Designing a nanobody against the phage head closure protein of Bittarella massiliensis

Target, the phage head closure protein: MKIFDLRTTSPPGEVPVEELADTPAAVLRYKERMVGLTRQELAMQENINISHVLRCPLCTGVTTAQVAVMADGSQHNIRKVQTVDGPGLHEMDLTLERVARPYELR

Starting nanobody, numbered sequentially along the chain: QVQLQESGGGLVQAGGSLRLSCAASGRTFSNYNMGWFRQAPGKEREFVTAIRWNGGILNYADSVKGRFTISRDNAKNTAYLQMNSLKPEDTAVYYCAGFERRPRRDATVKAYWGQGTQVTVSS

The predicted pose of the binder on its target:
């Protein structure tokens, strides 16, 4: 999974343009997490249509301002970043939502 | 359809602070990016700052970085602009905008504009 920053340009008097940065900010391995009914209900209260919940190594540089690009090329907004407490490795859960209109590099 | 109303403008001395509010009415505020623009007399409207629908910061204009902070409260359907260390050059009509994500420079996206609120910074 590749994590991209958004490059924003702000033409005078116009709304900003958002594009994926030219290079990934991070490349993370992950495990798919099952989306349980409770998590689904809470996401709907926050207007989140969950596409994935991924468990990956803790990366403090990953934020909700970034976009995840999966191996199949699908793009997902990062809606939540949650640290996972546990013995051993430090991990985090990412709650993703599918981007309906893909970003382009131009 | 989104309707936007700015408030919080006024007269303030240089070095002072103001907080602008942009109240949105409509069912889908949480789906829109929100932004602030300003237009001084005799100048083109300029971008000030914007915040993504998810709370991520899109950008700040260089002229306001470190002095202005954008935020949003989706539960209240409101975006805010905290303006600190105000300068006479910040004097303008400030417009709130709600807009769909613009994925390319040549893309046309629907944008909604408020009526504007006057900010005057005196020396």

Every structure and binding outcome here was predicted by computation, and none was measured.

The first mutant, N54R in CDR2, improved predicted binding over the starting design. The start had no reliable docked position, whereas the new Arg54 lay against target Arg79. Arginines can stack despite their like charges, though that contact alone hardly explained the gain. This mutant became the template, the best design so far, on which further replacements were made.

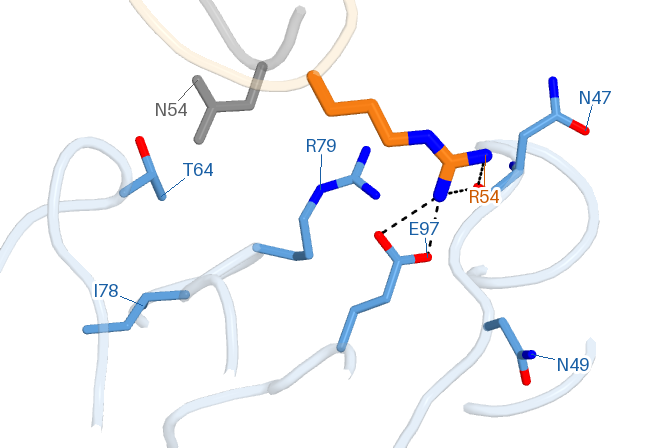
N54R near target Asn47, Arg79 and Glu97, with the old side chain gray, the new one orange and target residues blue. Only one of the repeated predictions is pictured each time, with dashes for its possible hydrogen bonds; the text goes by what most predictions agree on, which may be fewer bonds.

With P103D in CDR3, the binder was likely tighter than the template. Pro103 had only grazed target Val17, Glu18 and Glu19, while Asp103 formed a salt bridge with target Arg101, taking over from binder Glu100. Binder Arg104 also paired with target Glu19. The new charge pairs apparently outweighed some lost framework contacts, and P103D was kept.

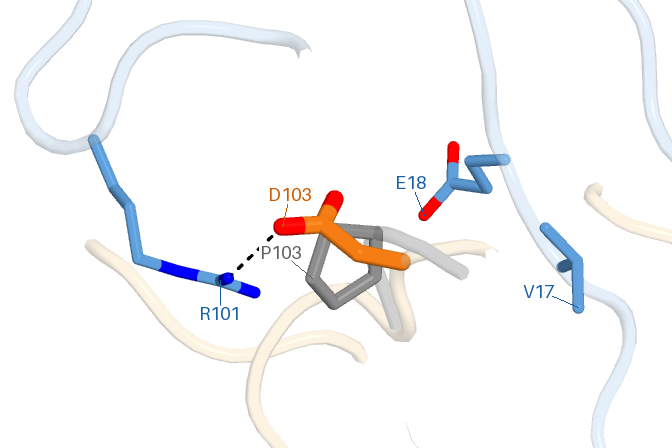
P103D with target Val17, Glu18 and Arg101.

R52M in CDR2 was likely a large setback. Arg52 had rested against target Glu18 and formed a salt bridge with it, and with methionine the binder could no longer be placed reliably. Methionine is long and flexible but lacks arginine's charged, hydrogen-bonding tip, which was probably what mattered. Arg52 stayed.

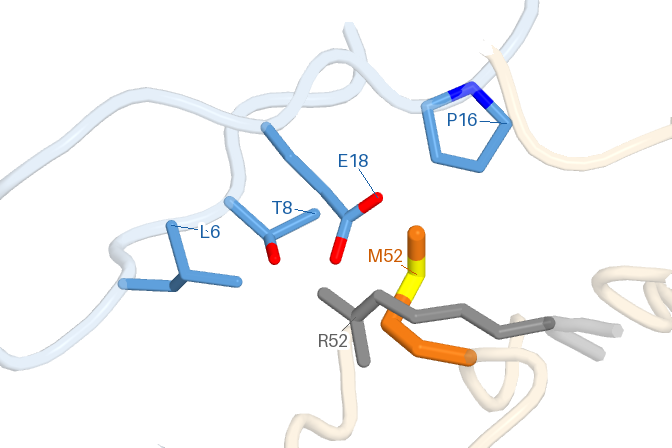
R52M with target Leu6, Thr8, Pro16 and Glu18.

R102I in CDR3 probably left the binder holding the target less tightly. Arg102 had formed a salt bridge with target Glu14, hydrogen-bonded to the Val15 backbone and lain along Val15, Pro16 and Val17. Isoleucine retained only the Val15 packing and a backbone pairing with target Glu18. A short, branched hydrocarbon seemed unable to serve both the polar and nonpolar parts of this stretch, and it was dropped.

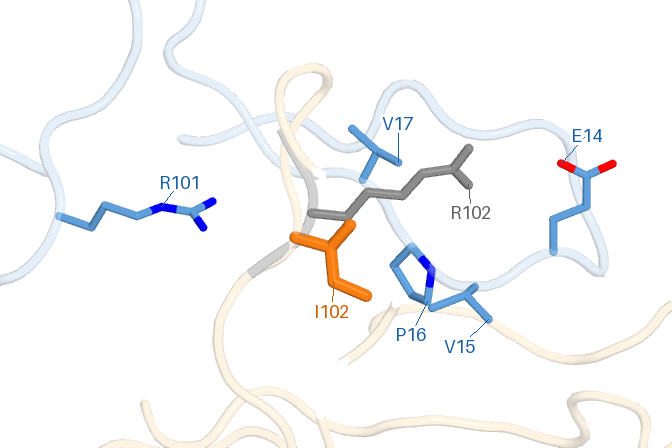
R102I with target Glu14, Val15, Pro16 and Val17.

The N59A mutant in CDR2, set against the template, was a stronger predicted binder. Asn59 had only brushed target Ser10, whereas alanine sat against Thr8 on a target strand. The binder's framework engaged too: Glu44 met target Pro12, Arg45 paired backbones with Gly13, and Phe47 met Ser10. The smaller side chain may have allowed closer seating, although binder Arg52 lost its bridge to target Glu18. N59A joined the template.

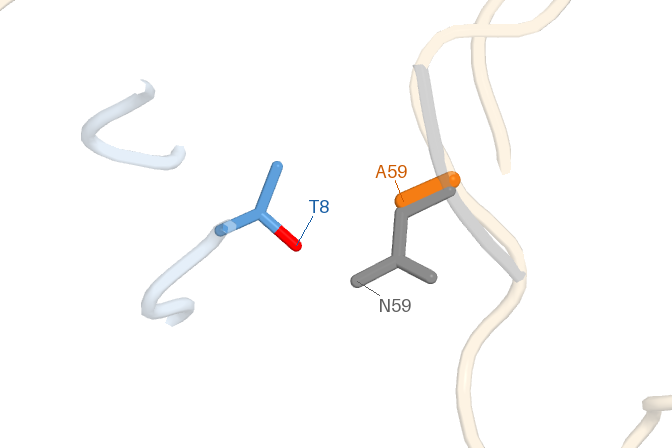
N59A beside target Thr8, with the old binder laid onto the new pose.

Checked in silico, R101Y in CDR3 looked like a major downgrade. Binder Arg101 had lain against target Glu18, Arg101 and Tyr103 and hydrogen-bonded to the backbone of target Arg101. Tyrosine kept these contacts and added a bond to the target Pro102 backbone, but the binder shifted and lost the framework contacts just gained. The rigid ring may have fitted locally at the expense of the wider interface. It was not kept.

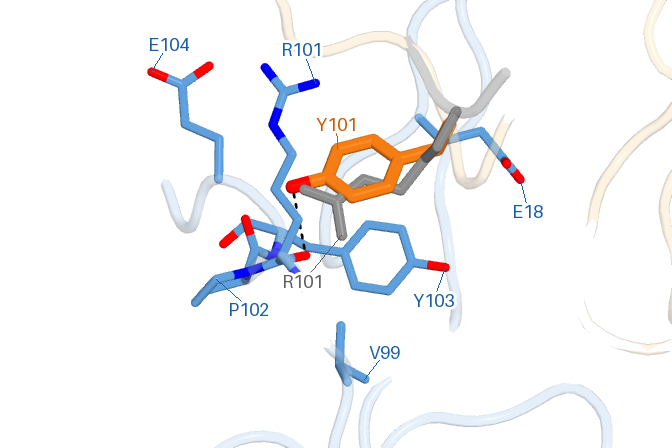
R101Y with target Glu18, Arg101, Pro102 and Tyr103.

The predicted effect of F99L in CDR3, judged against the template, was a large reduction in binding. Phe99 had covered both Val15 and Pro16 in a target loop, while leucine reached only Val15, and the same framework contacts disappeared. This nonpolar patch seemed to need the breadth of the ring, so Phe99 remained.

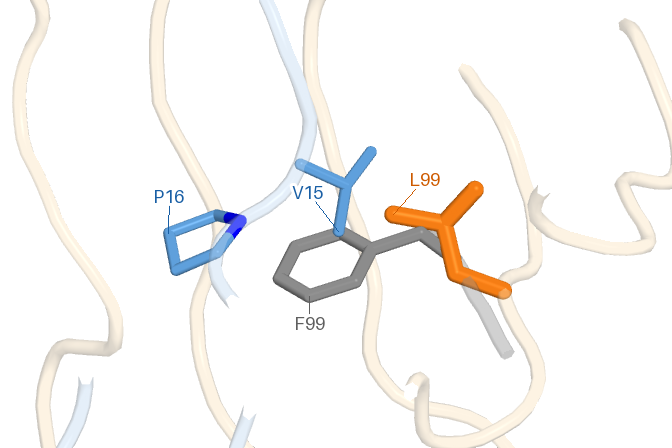
F99L with target Val15 and Pro16.

With N33K in CDR1, the binder was likely looser than the template. A hydrogen bond from Asn33 to target Glu18 became a salt bridge, but binder Arg52 lost its hold on target Leu6, Thr64 and Asn77. The new charge pair apparently did not pay for that disturbance, and the replacement was discarded.

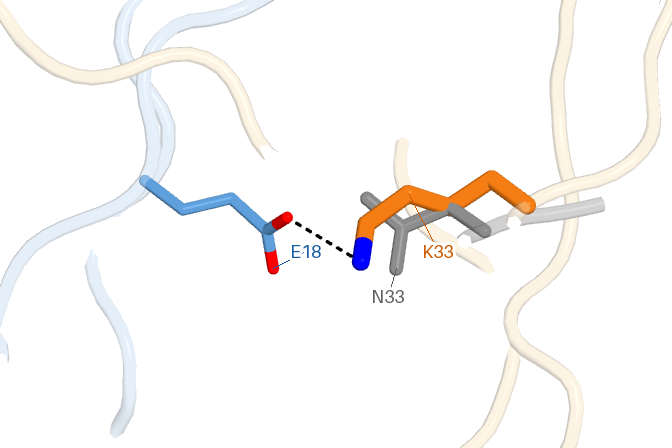
N33K with target Glu18.

R101D was likely a severe setback. Binder Arg101 had sat close to target Arg101, so an acid might have looked attractive, yet the mutant had no dependable pose. Aspartate was probably too short to reproduce the packing against target Glu18 and Tyr103, and Glu18 could have repelled it. The template was unchanged.

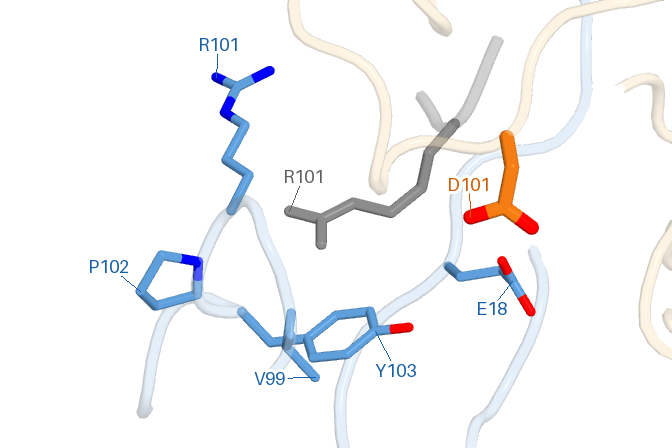
R101D with target Glu18, Arg101 and Tyr103.

R104D in CDR3 probably left the binder gripping far less tightly. In this template, Arg104 formed a salt bridge with target Glu104 while lying near target Arg106. Aspartate lost the bridge and merely skimmed target Val17. Shortening the side chain and reversing its charge could both have hurt, and Arg104 was retained.

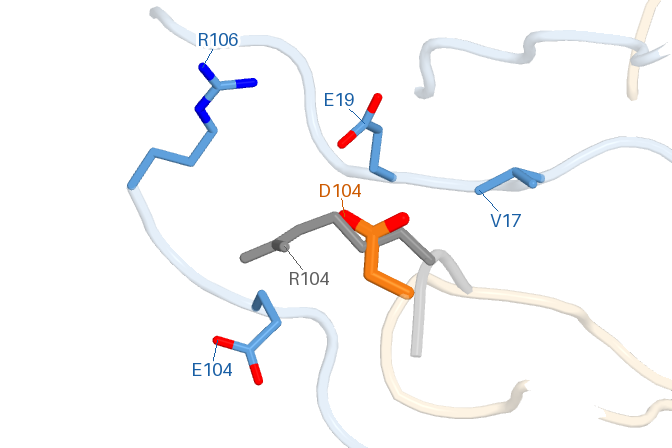
R104D with target Val17, Glu19, Glu104 and Arg106.

Set against the template, the D103F mutant was a far weaker predicted binder. The salt bridge from Asp103 to target Arg101 was gone, and no convincing docked arrangement remained. With both proline and phenylalanine faring worse than aspartate, the negative charge looked like the useful feature here. Asp103 stayed.

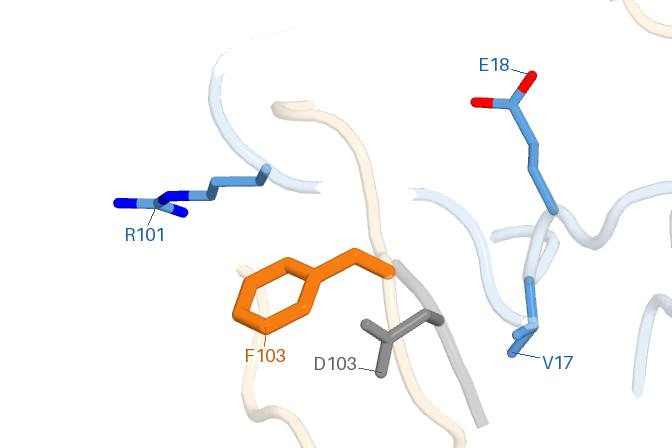
D103F with target Val17, Glu18 and Arg101.

In silico, G55A in CDR2 looked like a downgrade. Both residues made only glancing contact near target Thr64, but with alanine, binder Arg52 let go of target Leu6 and the Thr64 backbone and returned to Glu18. Glycine may have permitted a loop shape that alanine disfavored, and it was retained.

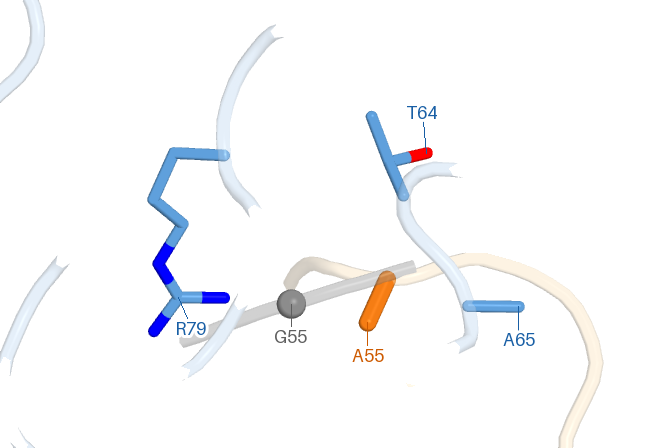
G55A with target Thr64, Ala65 and Arg79.

The computed effect of W53S in CDR2 was an improvement in binding over the template. Neither tryptophan nor serine did more than brush target Arg79. Elsewhere, binder Arg105 gained a hydrogen bond to the target Pro102 backbone and binder Arg72 no longer sat near the like-charged target Arg79, while binder Asn33 lost its bond to target Glu18. The contacts gave no clear explanation, though shedding unused bulk may have helped. W53S was carried forward.

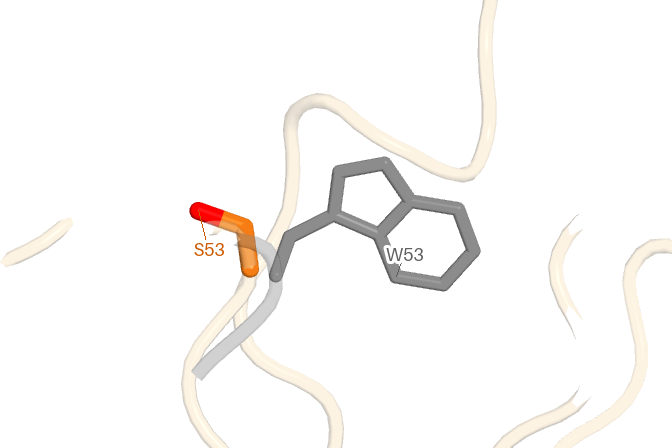
W53S, with no target residue close enough to be drawn.

With N33I, the binder was likely much looser than the new template. Asn33 by now only grazed target Glu18, and isoleucine found no steady partner. Binder contacts with target Ser10, Pro12 and Thr64 were lost. Since lysine had also unsettled binder Arg52, the small polar asparagine may have supported that residue's placement. Asn33 was kept.

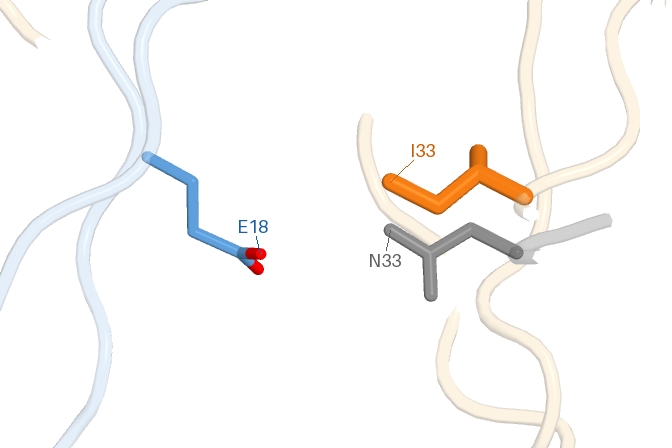
N33I with target Glu18.

R101I was likely a large step backward. Where arginine had reached target Glu18, Arg101 and Tyr103, isoleucine left the binder without a trustworthy pose, and it was dropped. Aromatic, acidic and aliphatic replacements had now all fared badly, suggesting that this site favored arginine's combination of reach, flexibility and charge.

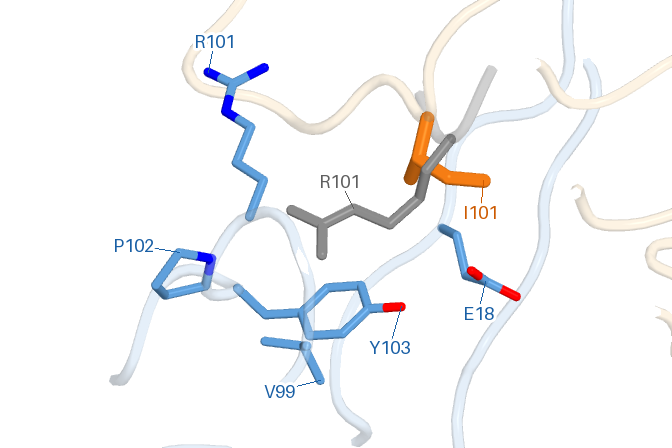
R101I with target Glu18, Arg101 and Tyr103.

R104E probably left the binder much less tightly bound. In the current template, Arg104 lay against target Glu19 and formed a salt bridge with it, despite target Arg7 and Arg106 nearby. Glutamate instead put a negative charge beside target Glu19 and Glu104. As the longer acid also fared badly, charge seemed the likelier problem, and the template stood.

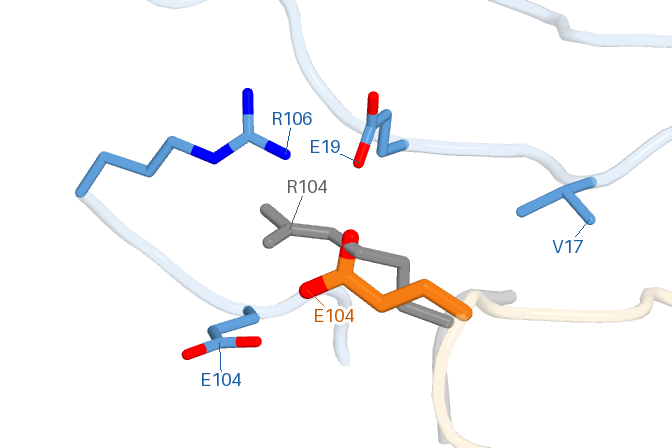
R104E with target Glu19, Glu104 and Arg106.

The R52K mutant was modelled as a far weaker binder than the template. Arg52 had touched target Leu6 and hydrogen-bonded to Asn77 and the Thr64 backbone. Lysine paired with target Glu18 instead, and binder Gly56 and Ala59 lost their contacts with target Thr64 and Thr8. Positive charge alone was apparently insufficient without arginine's forked set of hydrogen-bond donors, so Arg52 remained.

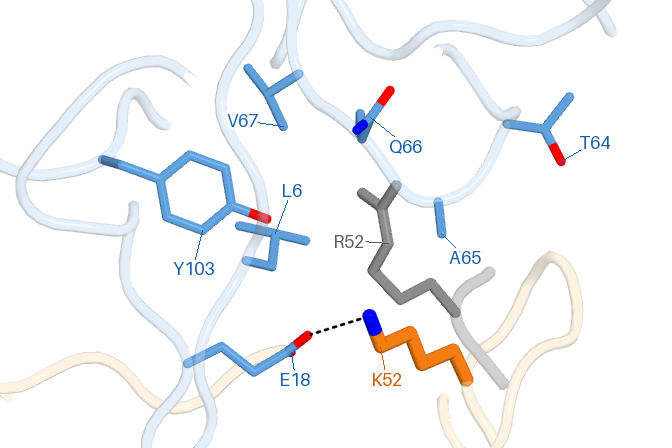
R52K with target Leu6, Glu18 and Thr64.

Checked computationally, R105K in CDR3 looked like a wash. Arg105 had rested on target Glu104 and bonded to the Pro102 backbone, while lysine only skimmed Glu104. Those contacts may have been dispensable, or their loss offset by less repulsion from target Arg101. The template kept its arginine.

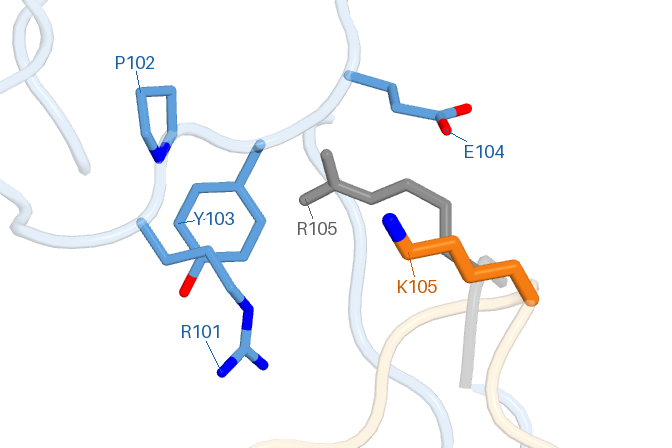
R105K with target Arg101, Pro102 and Glu104.

The predicted effect of S53R, judged against the template, was a sharp reduction in binding. Serine had brushed target Arg79, while arginine made no lasting contact, and binder Arg52 again left target Leu6 and Thr64 for Glu18. Together with the tryptophan result, this suggested that a small residue suited the loop better. S53R was discarded.

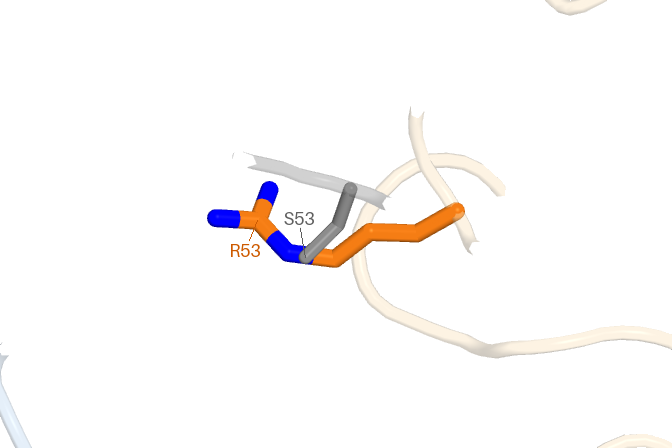
S53R, with no target residue close enough to be drawn.

The best design overall carried N54R, P103D, N59A and W53S. It had a confidently modelled interface and was predicted to bind far better than the start.

Its sequence: QVQLQESGGGLVQAGGSLRLSCAASGRTFSNYNMGWFRQAPGKEREFVTAIRSRGGILAYADSVKGRFTISRDNAKNTAYLQMNSLKPEDTAVYYCAGFERRDRRDATVKAYWGQGTQVTVSS

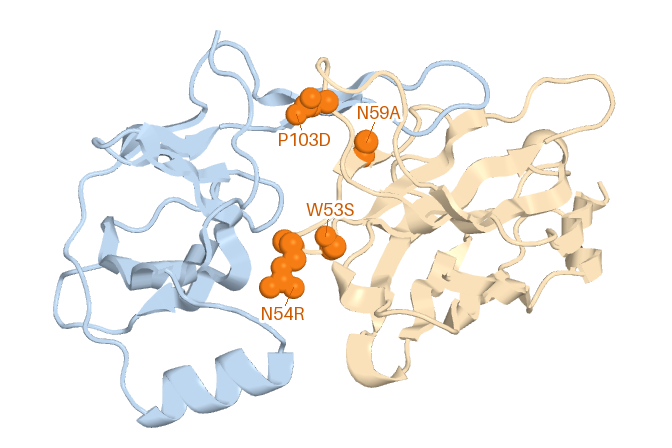
The whole final complex, with the target pale blue, the binder pale orange and the side chains that differ from the start as orange spheres.

In CDR3, the predictions favored a broad aromatic ring at position 99 over target Val15 and Pro16, followed by charges matched to the target site by site. Binder Arg101 reached target Glu18 and Tyr103, Arg102 ran along target Glu14 to Glu18, Asp103 paired with target Arg101, and Arg104 paired with target Glu19. Position 105 accepted either arginine or lysine.

In CDR2, they favored arginine at 52, reaching target Leu6, Thr64 and Asn77, and arginine at 54, which in the final model bridged to target Glu97 and bonded to the Asn47 backbone. Around these, small binder residues did best: Ser53, Gly55 and Ala59, along with Asn33 in CDR1. Framework residues Phe37, Glu44, Arg45 and Phe47 completed the interface along the target loop from Ser10 to Pro16.

The predictions argued against acids at binder position 104, nonpolar residues at 103, bulk at 53, a smaller side chain at 99, and giving up the arginines at 52, 101 or 102. They also disfavored gaining a salt bridge to target Glu18 at the cost of the contacts with target Thr64 and Pro12, a trade that recurred among the poorer mutants.